Target: bacillithiol system redox-active protein YtxJ, from Bacteroidota (the sequence may be one domain of it).

Target sequence: MHWIHLTGEEQLQHIVVKSQEKPQIIFKYSSLCLSSDIVLRKLQEKCCPESADFYFLDLLTYHSLSDKVAGLFHVHHESPQVLLISDGECVYEESHLAINAAELLAQAQLVS

Starting binder: VSRERVLAVYRALFRARQAYKAGGDEEAFRAFYEELKELFKRLLARGALRDPGLLEELPPEEEYARLPPEEQYRRMNAALSRILERLR

The predicted pose of the binder on its target:
Amino acid sequence: MHWIHLTGEEQLQHIVVKSQEKPQIIFKYSSLCLSSDIVLRKLQEKCCPESADFYFLDLLTYHSLSDKVAGLFHVHHESPQVLLISDGECVYEESHLAINAAELLAQAQLVS
Amino acid sequence: VSRERVLAVYRALFRARQAYKAGGDEEAFRAFYEELKELFKRLLARGALRDPGLLEELPPEEEYARLPPEEQYRRMNAALSRILERLR
């Protein structure tokens, strides 16, 4: 499993453009949330880079970037959270322990 | 054509959920159920020879109305997802 680290606002435009041809997944992680480590492990066990591009956003380091993500994609912020971006829009999101890697991948395939 | 219509409903359901999470109206979310049910009935009639159980993915209205809004979303999303899989 290879994560693309989301560290700059310029990457958001790239995500929007790339989502036209390949699903984009943004995973919001916080080490202050114990559930983030549980979810991270589940995603690493199931997720395949061939099905989508996977971005890792460290919420403690990049708080303002996280705010921009919520605004750009019109999503209520949660932590941890996964967002699925297709055709420039967020079309699926889930948070906390409700995050299920198999479900996320299935949703990505539906929109690709 | 019919897959595109189901995708449009799938995206509309996501937007309704975000509006709900931002302090939105539970009643608008419940009204969405009737639109989905009618869409499913029309689509299922065409696919009933292939997928007779798809309408059963939605619980009866009485059961649905008692669910918390997040569970209402999950049930509707699951049903739409099953239909989209069959229309691929």

All structures and outcomes here are computed predictions, and none has been confirmed by experiment.

## Round 1: F14I

Problem: The starting binder is the current lead. What happens with F14I in its first helix?

Solution: The mutation is predicted to be severely damaging. The binder's Phe14 lies against target Val75 and the strand running through Cys90, Val91, Tyr92 and Glu93. With isoleucine, the binder cannot be placed reliably. Isoleucine is also hydrophobic, but it is shorter and branched, and probably cannot cover the same surface as a flat ring.

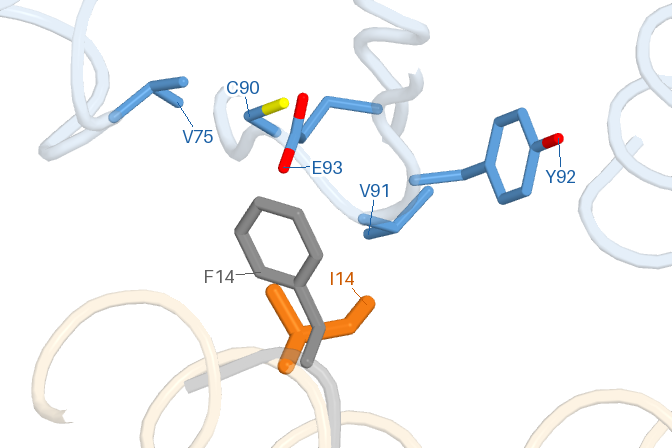
F14I laid onto the earlier pose, with the old side chain gray, the new one orange, and target Val75 and Cys90 to Glu93 blue. In every panel, a dashed line is a polar contact in that particular model; some don't hold up in repeat predictions, and the text doesn't count them.

## Round 2: F14W, R74I, S81D

Problem: How does the binder fare with F14W in helix 1, plus R74I and S81D in helix 5?

Solution: The combination is expected to hurt badly, and its docking is uncertain. Tryptophan enlarges the ring at binder position 14. Isoleucine cannot keep Arg74's salt bridge to target Glu94, and aspartate puts a charge where Ser81 hydrogen-bonds to target Gln107. Any of these could be responsible.

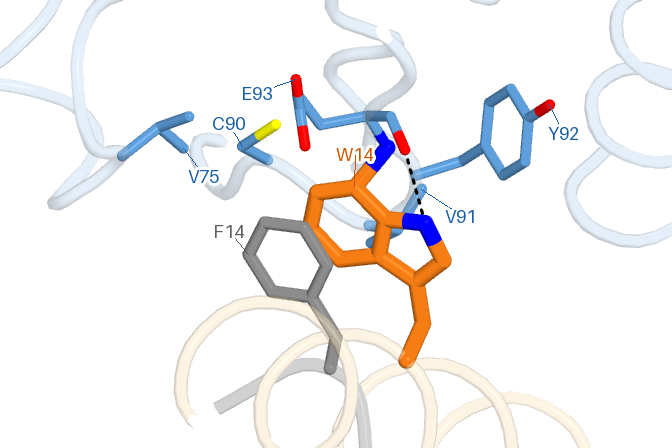
F14W beside target Val75 and Cys90 to Glu93.

## Round 3: Q18K, N77I, L84Y

Problem: What follows from Q18K in helix 1, with N77I and L84Y in helix 5?

Solution: Together they are predicted to be very damaging. The binder's Gln18 rests on target Val75 and hydrogen-bonds to Glu93 and the His76 backbone. Its amide can both donate and accept hydrogen bonds, whereas lysine only donates. Isoleucine gives up Asn77's hydrogen bond to target Gln107, and tyrosine adds bulk where Leu84 grazes target Leu110. No dependable complex emerges to show which matters most.

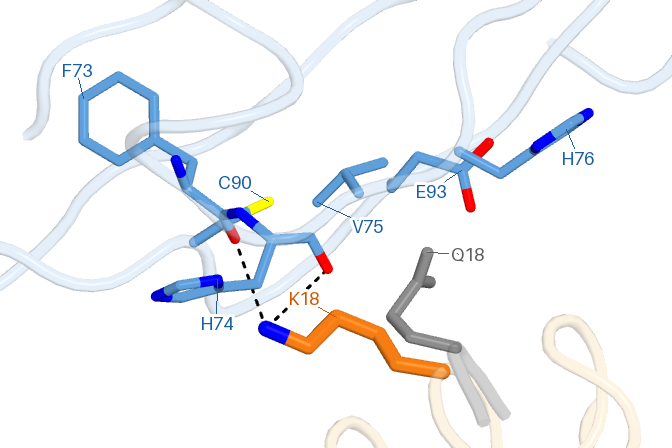
Q18K with target Phe73 to His76, Cys90 and Glu93.

## Round 4: K21N

Problem: Does K21N, further along helix 1, help or hurt?

Solution: It is expected to hurt greatly. The binder's Lys21 leans on target His76 and forms a salt bridge with Glu93, while the asparagine variant finds no convincing position. A long, positive side chain seems to suit this acidic neighbourhood, and asparagine offers neither the reach nor the charge.

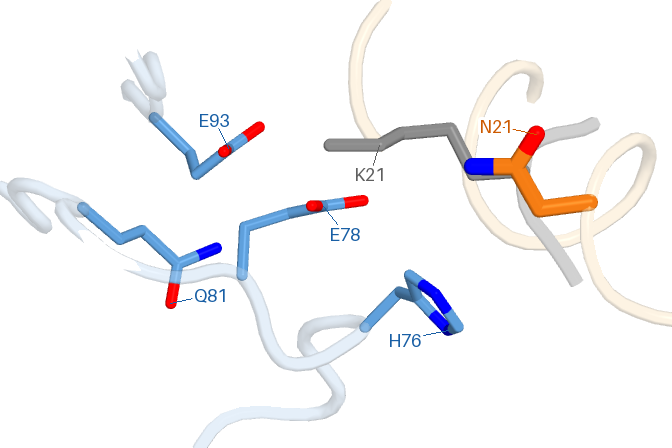
K21N near target His76, Glu78, Gln81 and Glu93.

## Round 5: R88L

Problem: What does R88L do at the binder's C-terminus?

Solution: The prediction is that it is highly damaging. The binder's Arg88, just beyond helix 5, hydrogen-bonds to the backbone of target Gln109. A leucine side chain cannot form such a bond, and the placement becomes doubtful. Arginine may secure this end of the interface, although one lost bond is a thin explanation for so large an effect.

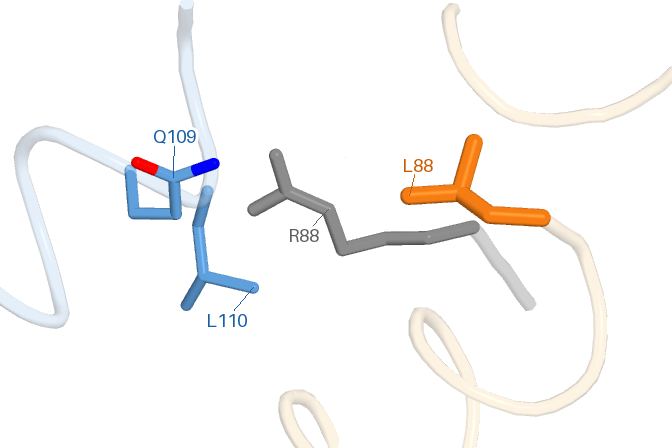
R88L beside target Gln109 and Leu110.

## Round 6: F14N, K21S, S81L

Problem: Suppose the binder takes F14N, K21S and S81L together. What then?

Solution: This set is expected to hurt severely, leaving no trustworthy arrangement. A small amide replaces the ring lying on the target strand, serine lacks Lys21's charge for target Glu93, and leucine lacks Ser81's hydroxyl for target Gln107. The result agrees with rounds 1 and 4 without isolating a cause.

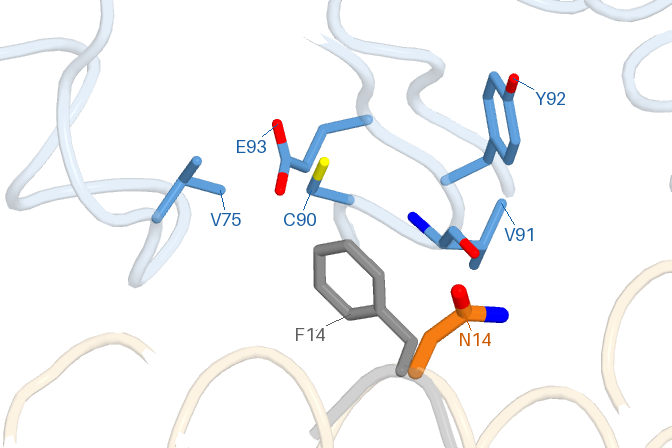
F14N laid onto the earlier pose, with target Val75 and Cys90 to Glu93.

## Round 7: R11K, Q18N, R74Q

Problem: R11K, Q18N and R74Q each keep a polar side chain. What is their joint effect?

Solution: They are predicted to be strongly damaging. The binder's Arg11 pairs with target Asp87 and lies on Val91; lysine keeps the charge but loses the broad guanidinium group. Asparagine shortens Gln18's reach toward target His76 and Glu93, and glutamine removes the charge Arg74 presents to target Glu94. The docking is unresolved, so the blame cannot be divided.

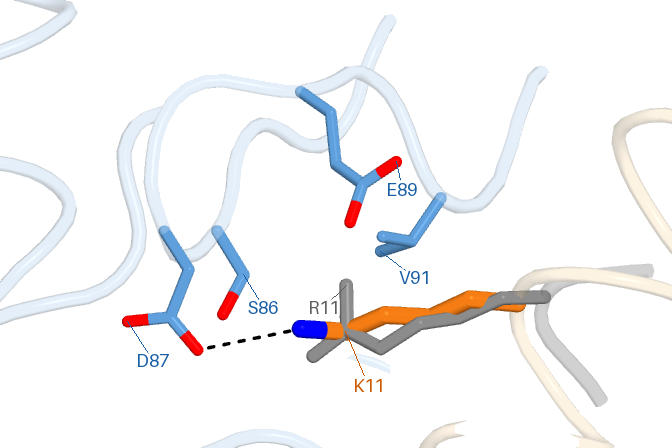
R11K with target Ser86, Asp87, Glu89 and Val91.

## Round 8: F14H, K21Y, R74E

Problem: What should we expect from F14H, K21Y and R74E?

Solution: Expect them to hurt substantially. Histidine gives binder position 14 a smaller, more polar ring, and tyrosine cannot reproduce Lys21's salt bridge to target Glu93. Glutamate at binder position 74 could repel target Glu94, formerly a partner. These remain possibilities, since the variant has no well-defined fit.

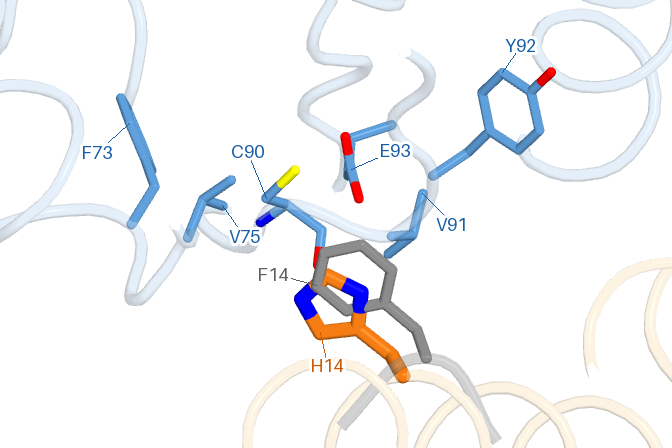
F14H laid onto the earlier pose, with target Phe73, Val75 and Cys90 to Glu93.

## Round 9: F14W

Problem: How does F14W behave on its own?

Solution: Even alone, it is predicted to be severely damaging, with no secure placement. Tryptophan is aromatic, but its double ring may be too large for the space by target Val75 and the strand. Alongside the isoleucine result, this suggests that binder position 14 needs a particular shape as well as hydrophobicity.

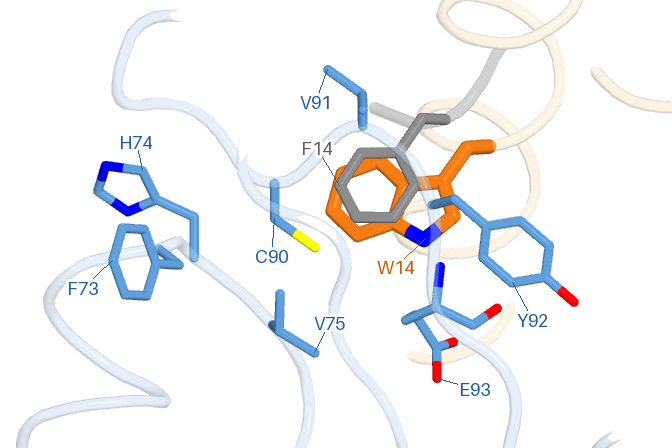
F14W among target Phe73 to Val75 and Cys90 to Glu93.

## Round 10: F14Y

Problem: F14Y adds only a hydroxyl group to the binder. What does that do?

Solution: It is expected to hurt a great deal, and the complex is again uncertain. The hydroxyl lengthens the ring and needs a hydrogen-bond partner, so it may be crowded or unsatisfied against target Val75 and the strand. Every replacement so far is consistent with a site closely matched to phenylalanine.

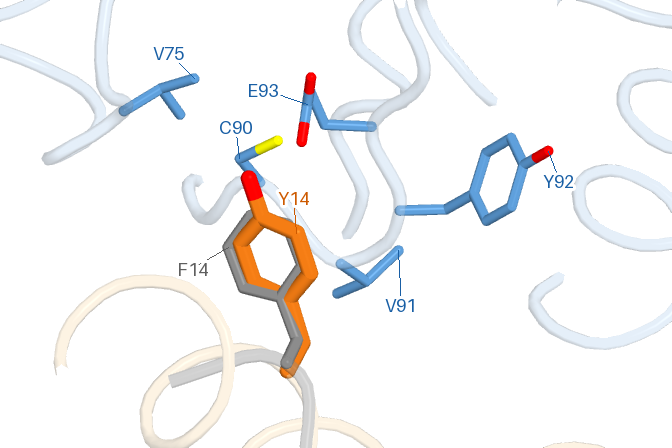
F14Y against target Val75 and Cys90 to Glu93.

## Round 11: S81F

Problem: What comes of S81F in helix 5?

Solution: A heavily damaging effect is predicted. The binder's Ser81 hydrogen-bonds to target Gln107. Phenylalanine cannot do so, needs far more room, and yields no credible docking. A small, neutral hydrogen-bonding residue probably suits this spot, which also fits the combinations containing aspartate or leucine here.

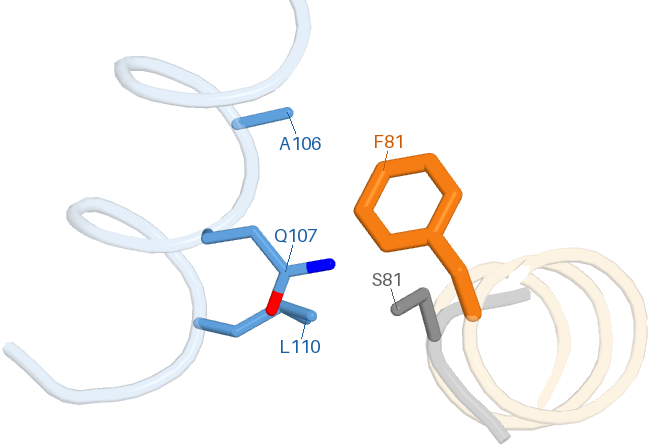
S81F near target Ala106, Gln107 and Leu110.

## Round 12: A22E

Problem: How does A22E, in helix 1, compare with the current lead?

Solution: It is predicted to be advantageous, and the variant becomes the current lead. The binder's Ala22 has no lasting contact with the target, whereas the longer Glu22 rests against target His76 and hydrogen-bonds to it. A carboxylate is a natural partner for a histidine ring. The neighbouring binder Lys21 also gains a salt bridge to target Glu78. The benefit plausibly comes from engaging more of this target loop while keeping the established anchors.

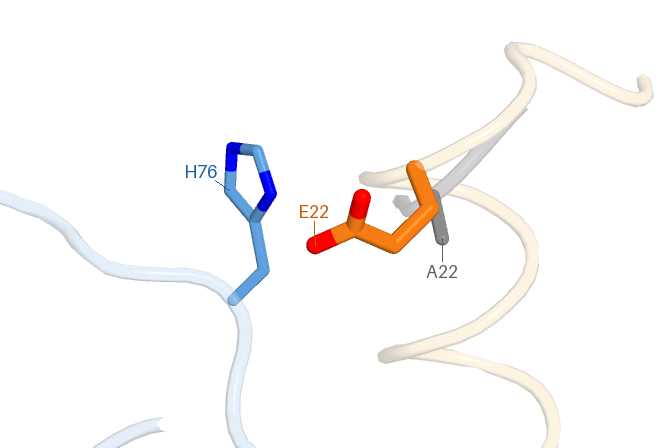
A22E beside target His76.

## Round 13: F32L

Problem: With Glu22 in place, what does F32L do in helix 2?

Solution: The mutation is expected to help, and it joins the current lead. Neither phenylalanine nor leucine at binder position 32 makes consistent contact with the target. The binder's Phe14 regains its packing against target Val75, a contact also present at the start. A subtle adjustment of the binder's helices is possible, but the contacts do not establish the cause.

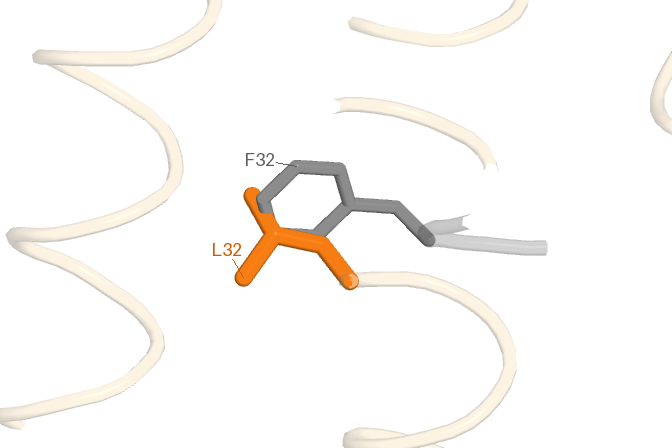
F32L, with no target residue close enough to be drawn.

## Round 14: L7D, Y10A, F14W

Problem: What happens when helix 1 takes L7D, Y10A and F14W?

Solution: The trio is predicted to be very damaging. Aspartate puts a charge where the binder's Leu7 brushes target Val111. Alanine removes the Tyr10 ring that covers target Val91 and Val111, along with its hydrogen bond to Gln107. The binder has no settled position, but F14W may account for that by itself, so little is learned about the other mutations.

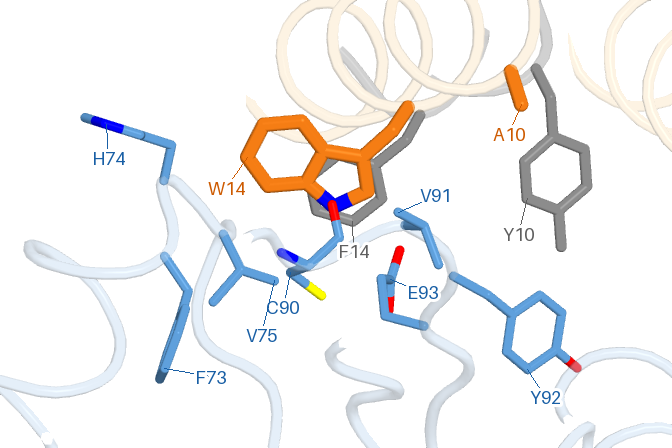
F14W and Y10A laid onto the earlier pose, with target Phe73 to Val75 and Cys90 to Glu93.

## Round 15: L7Q, F14W, E22D

Problem: How do L7Q, F14W and E22D fare in the same helix?

Solution: They are expected to hurt sharply, and no reliable complex results. Glutamine makes binder position 7 polar near target Val111, while aspartate keeps Glu22's charge with less reach toward target His76. Because tryptophan is again at binder position 14, neither of these can be judged separately.

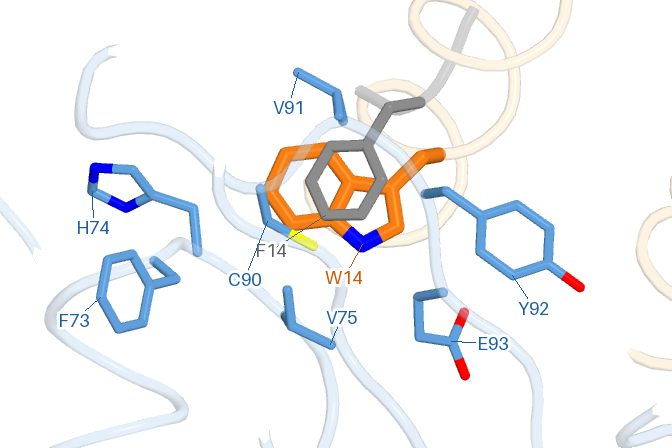
F14W with target Phe73 to Val75 and Cys90 to Glu93.

## Round 16: A31R, K41R, E85R

Problem: What is the effect of A31R and K41R in helix 2, with E85R in helix 5?

Solution: The set is predicted to be advantageous, and all three enter the current lead. Binder positions 31 and 41 have no regular target contact before or after. Glu85, which lay against target Leu110 at the start, now only skims it, and so does Arg85. The added positive charge may complement the acidic target surface, but no new contact explains the gain, and no single mutation can take the credit.

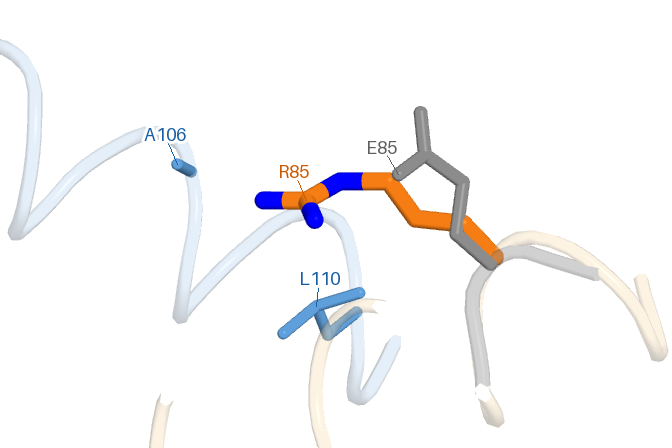
E85R near target Ala106 and Leu110.

## Round 17: R17P

Problem: What does R17P do within helix 1?

Solution: It is expected to hurt severely. The binder's Arg17 forms salt bridges with target Glu93 and Glu94 and hydrogen-bonds to the Glu93 backbone. Proline can do none of this and tends to kink helices. Lost charge pairing, a distorted helix or both could explain why the docking becomes uncertain.

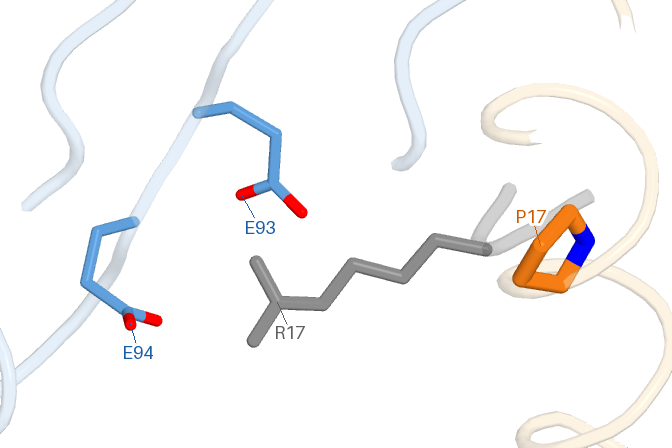
R17P laid onto the earlier pose, with target Glu93 and Glu94.

## Round 18: Q18N, E22F, L84F

Problem: Where do Q18N, E22F and L84F leave the binder?

Solution: Their combined effect is predicted to be highly damaging. Asparagine may fall short of Gln18's partners, target His76 and Glu93. Phenylalanine forfeits Glu22's hydrogen bond to target His76, and another ring may crowd target Leu110, against which the binder's Leu84 now sits. Without a dependable placement, the cause stays open.

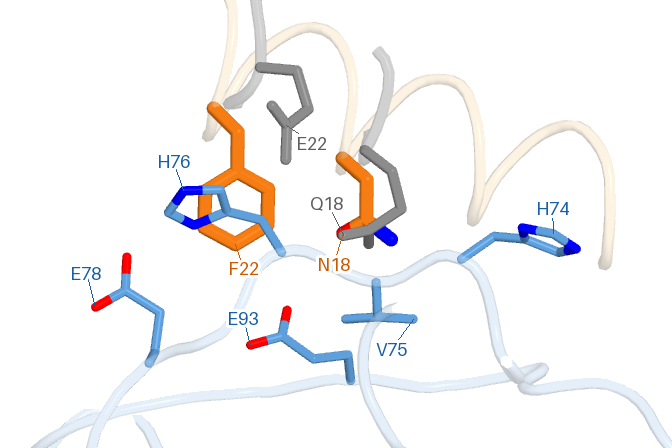
Q18N and E22F with target His74 to His76, Glu78 and Glu93.

## Round 19: R3E, R17Q, K21Q

Problem: What follows when helix 1 receives R3E, R17Q and K21Q?

Solution: These mutations are expected to hurt greatly, leaving the binder's position unclear. Glutamate cannot donate Arg3's hydrogen bond to the backbone of target Leu110. The glutamines remain polar but cannot keep the salt bridges from Arg17 to target Glu93 and Glu94, or from Lys21 to Glu93. Lost positive charge is a plausible shared cause.

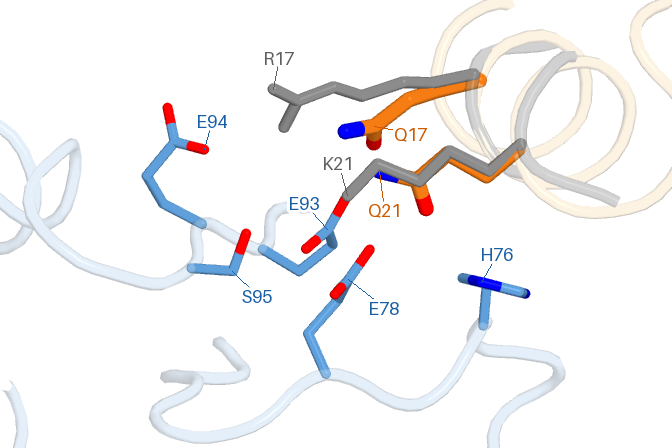
K21Q and R17Q laid onto the earlier pose, with target His76, Glu78 and Glu93 to Ser95.

## What the target wants

The best design carries A22E, F32L, A31R, K41R and E85R. It is predicted to be far better than the starting binder, with a confidently modelled interface.

Final binder: VSRERVLAVYRALFRARQAYKEGGDEEAFRRLYEELKELFRRLLARGALRDPGLLEELPPEEEYARLPPEEQYRRMNAALSRILRRLR

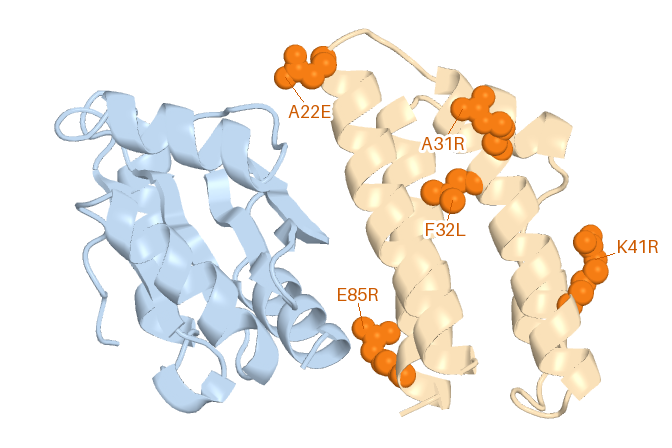
The final complex, with the target pale blue, the binder pale orange and the side chains that differ from the start as orange spheres.

The predictions favor phenylalanine at binder position 14, lying on target Val75 and the Cys90 to Glu93 strand. Nearby, the binder's Tyr10 covers target Val91 and Val111. Around these rings, they favor long, positive side chains facing target acids: Arg11 with Asp87, Arg17 with Glu93 and Glu94, Lys21 with Glu93, and Arg74 with Glu94.

The target's His76 loop is well served by the binder's Gln18 and Glu22. Along the target's C-terminal helix, binder Asn77 and Ser81 hydrogen-bond to Gln107, Leu84 rests on Leu110, and Arg3 and Arg88 engage the backbone. Single mutations support the choices at binder positions 14, 17, 21, 22, 81 and 88; the other interface preferences rest on contacts and combined mutations.

The predictions argue against replacing Phe14, even with another aromatic, and against bulk at binder position 81, proline in helix 1, or stripping the charge from Lys21 or Arg88. They favor keeping these anchors and making changes at the rim of the interface or away from it.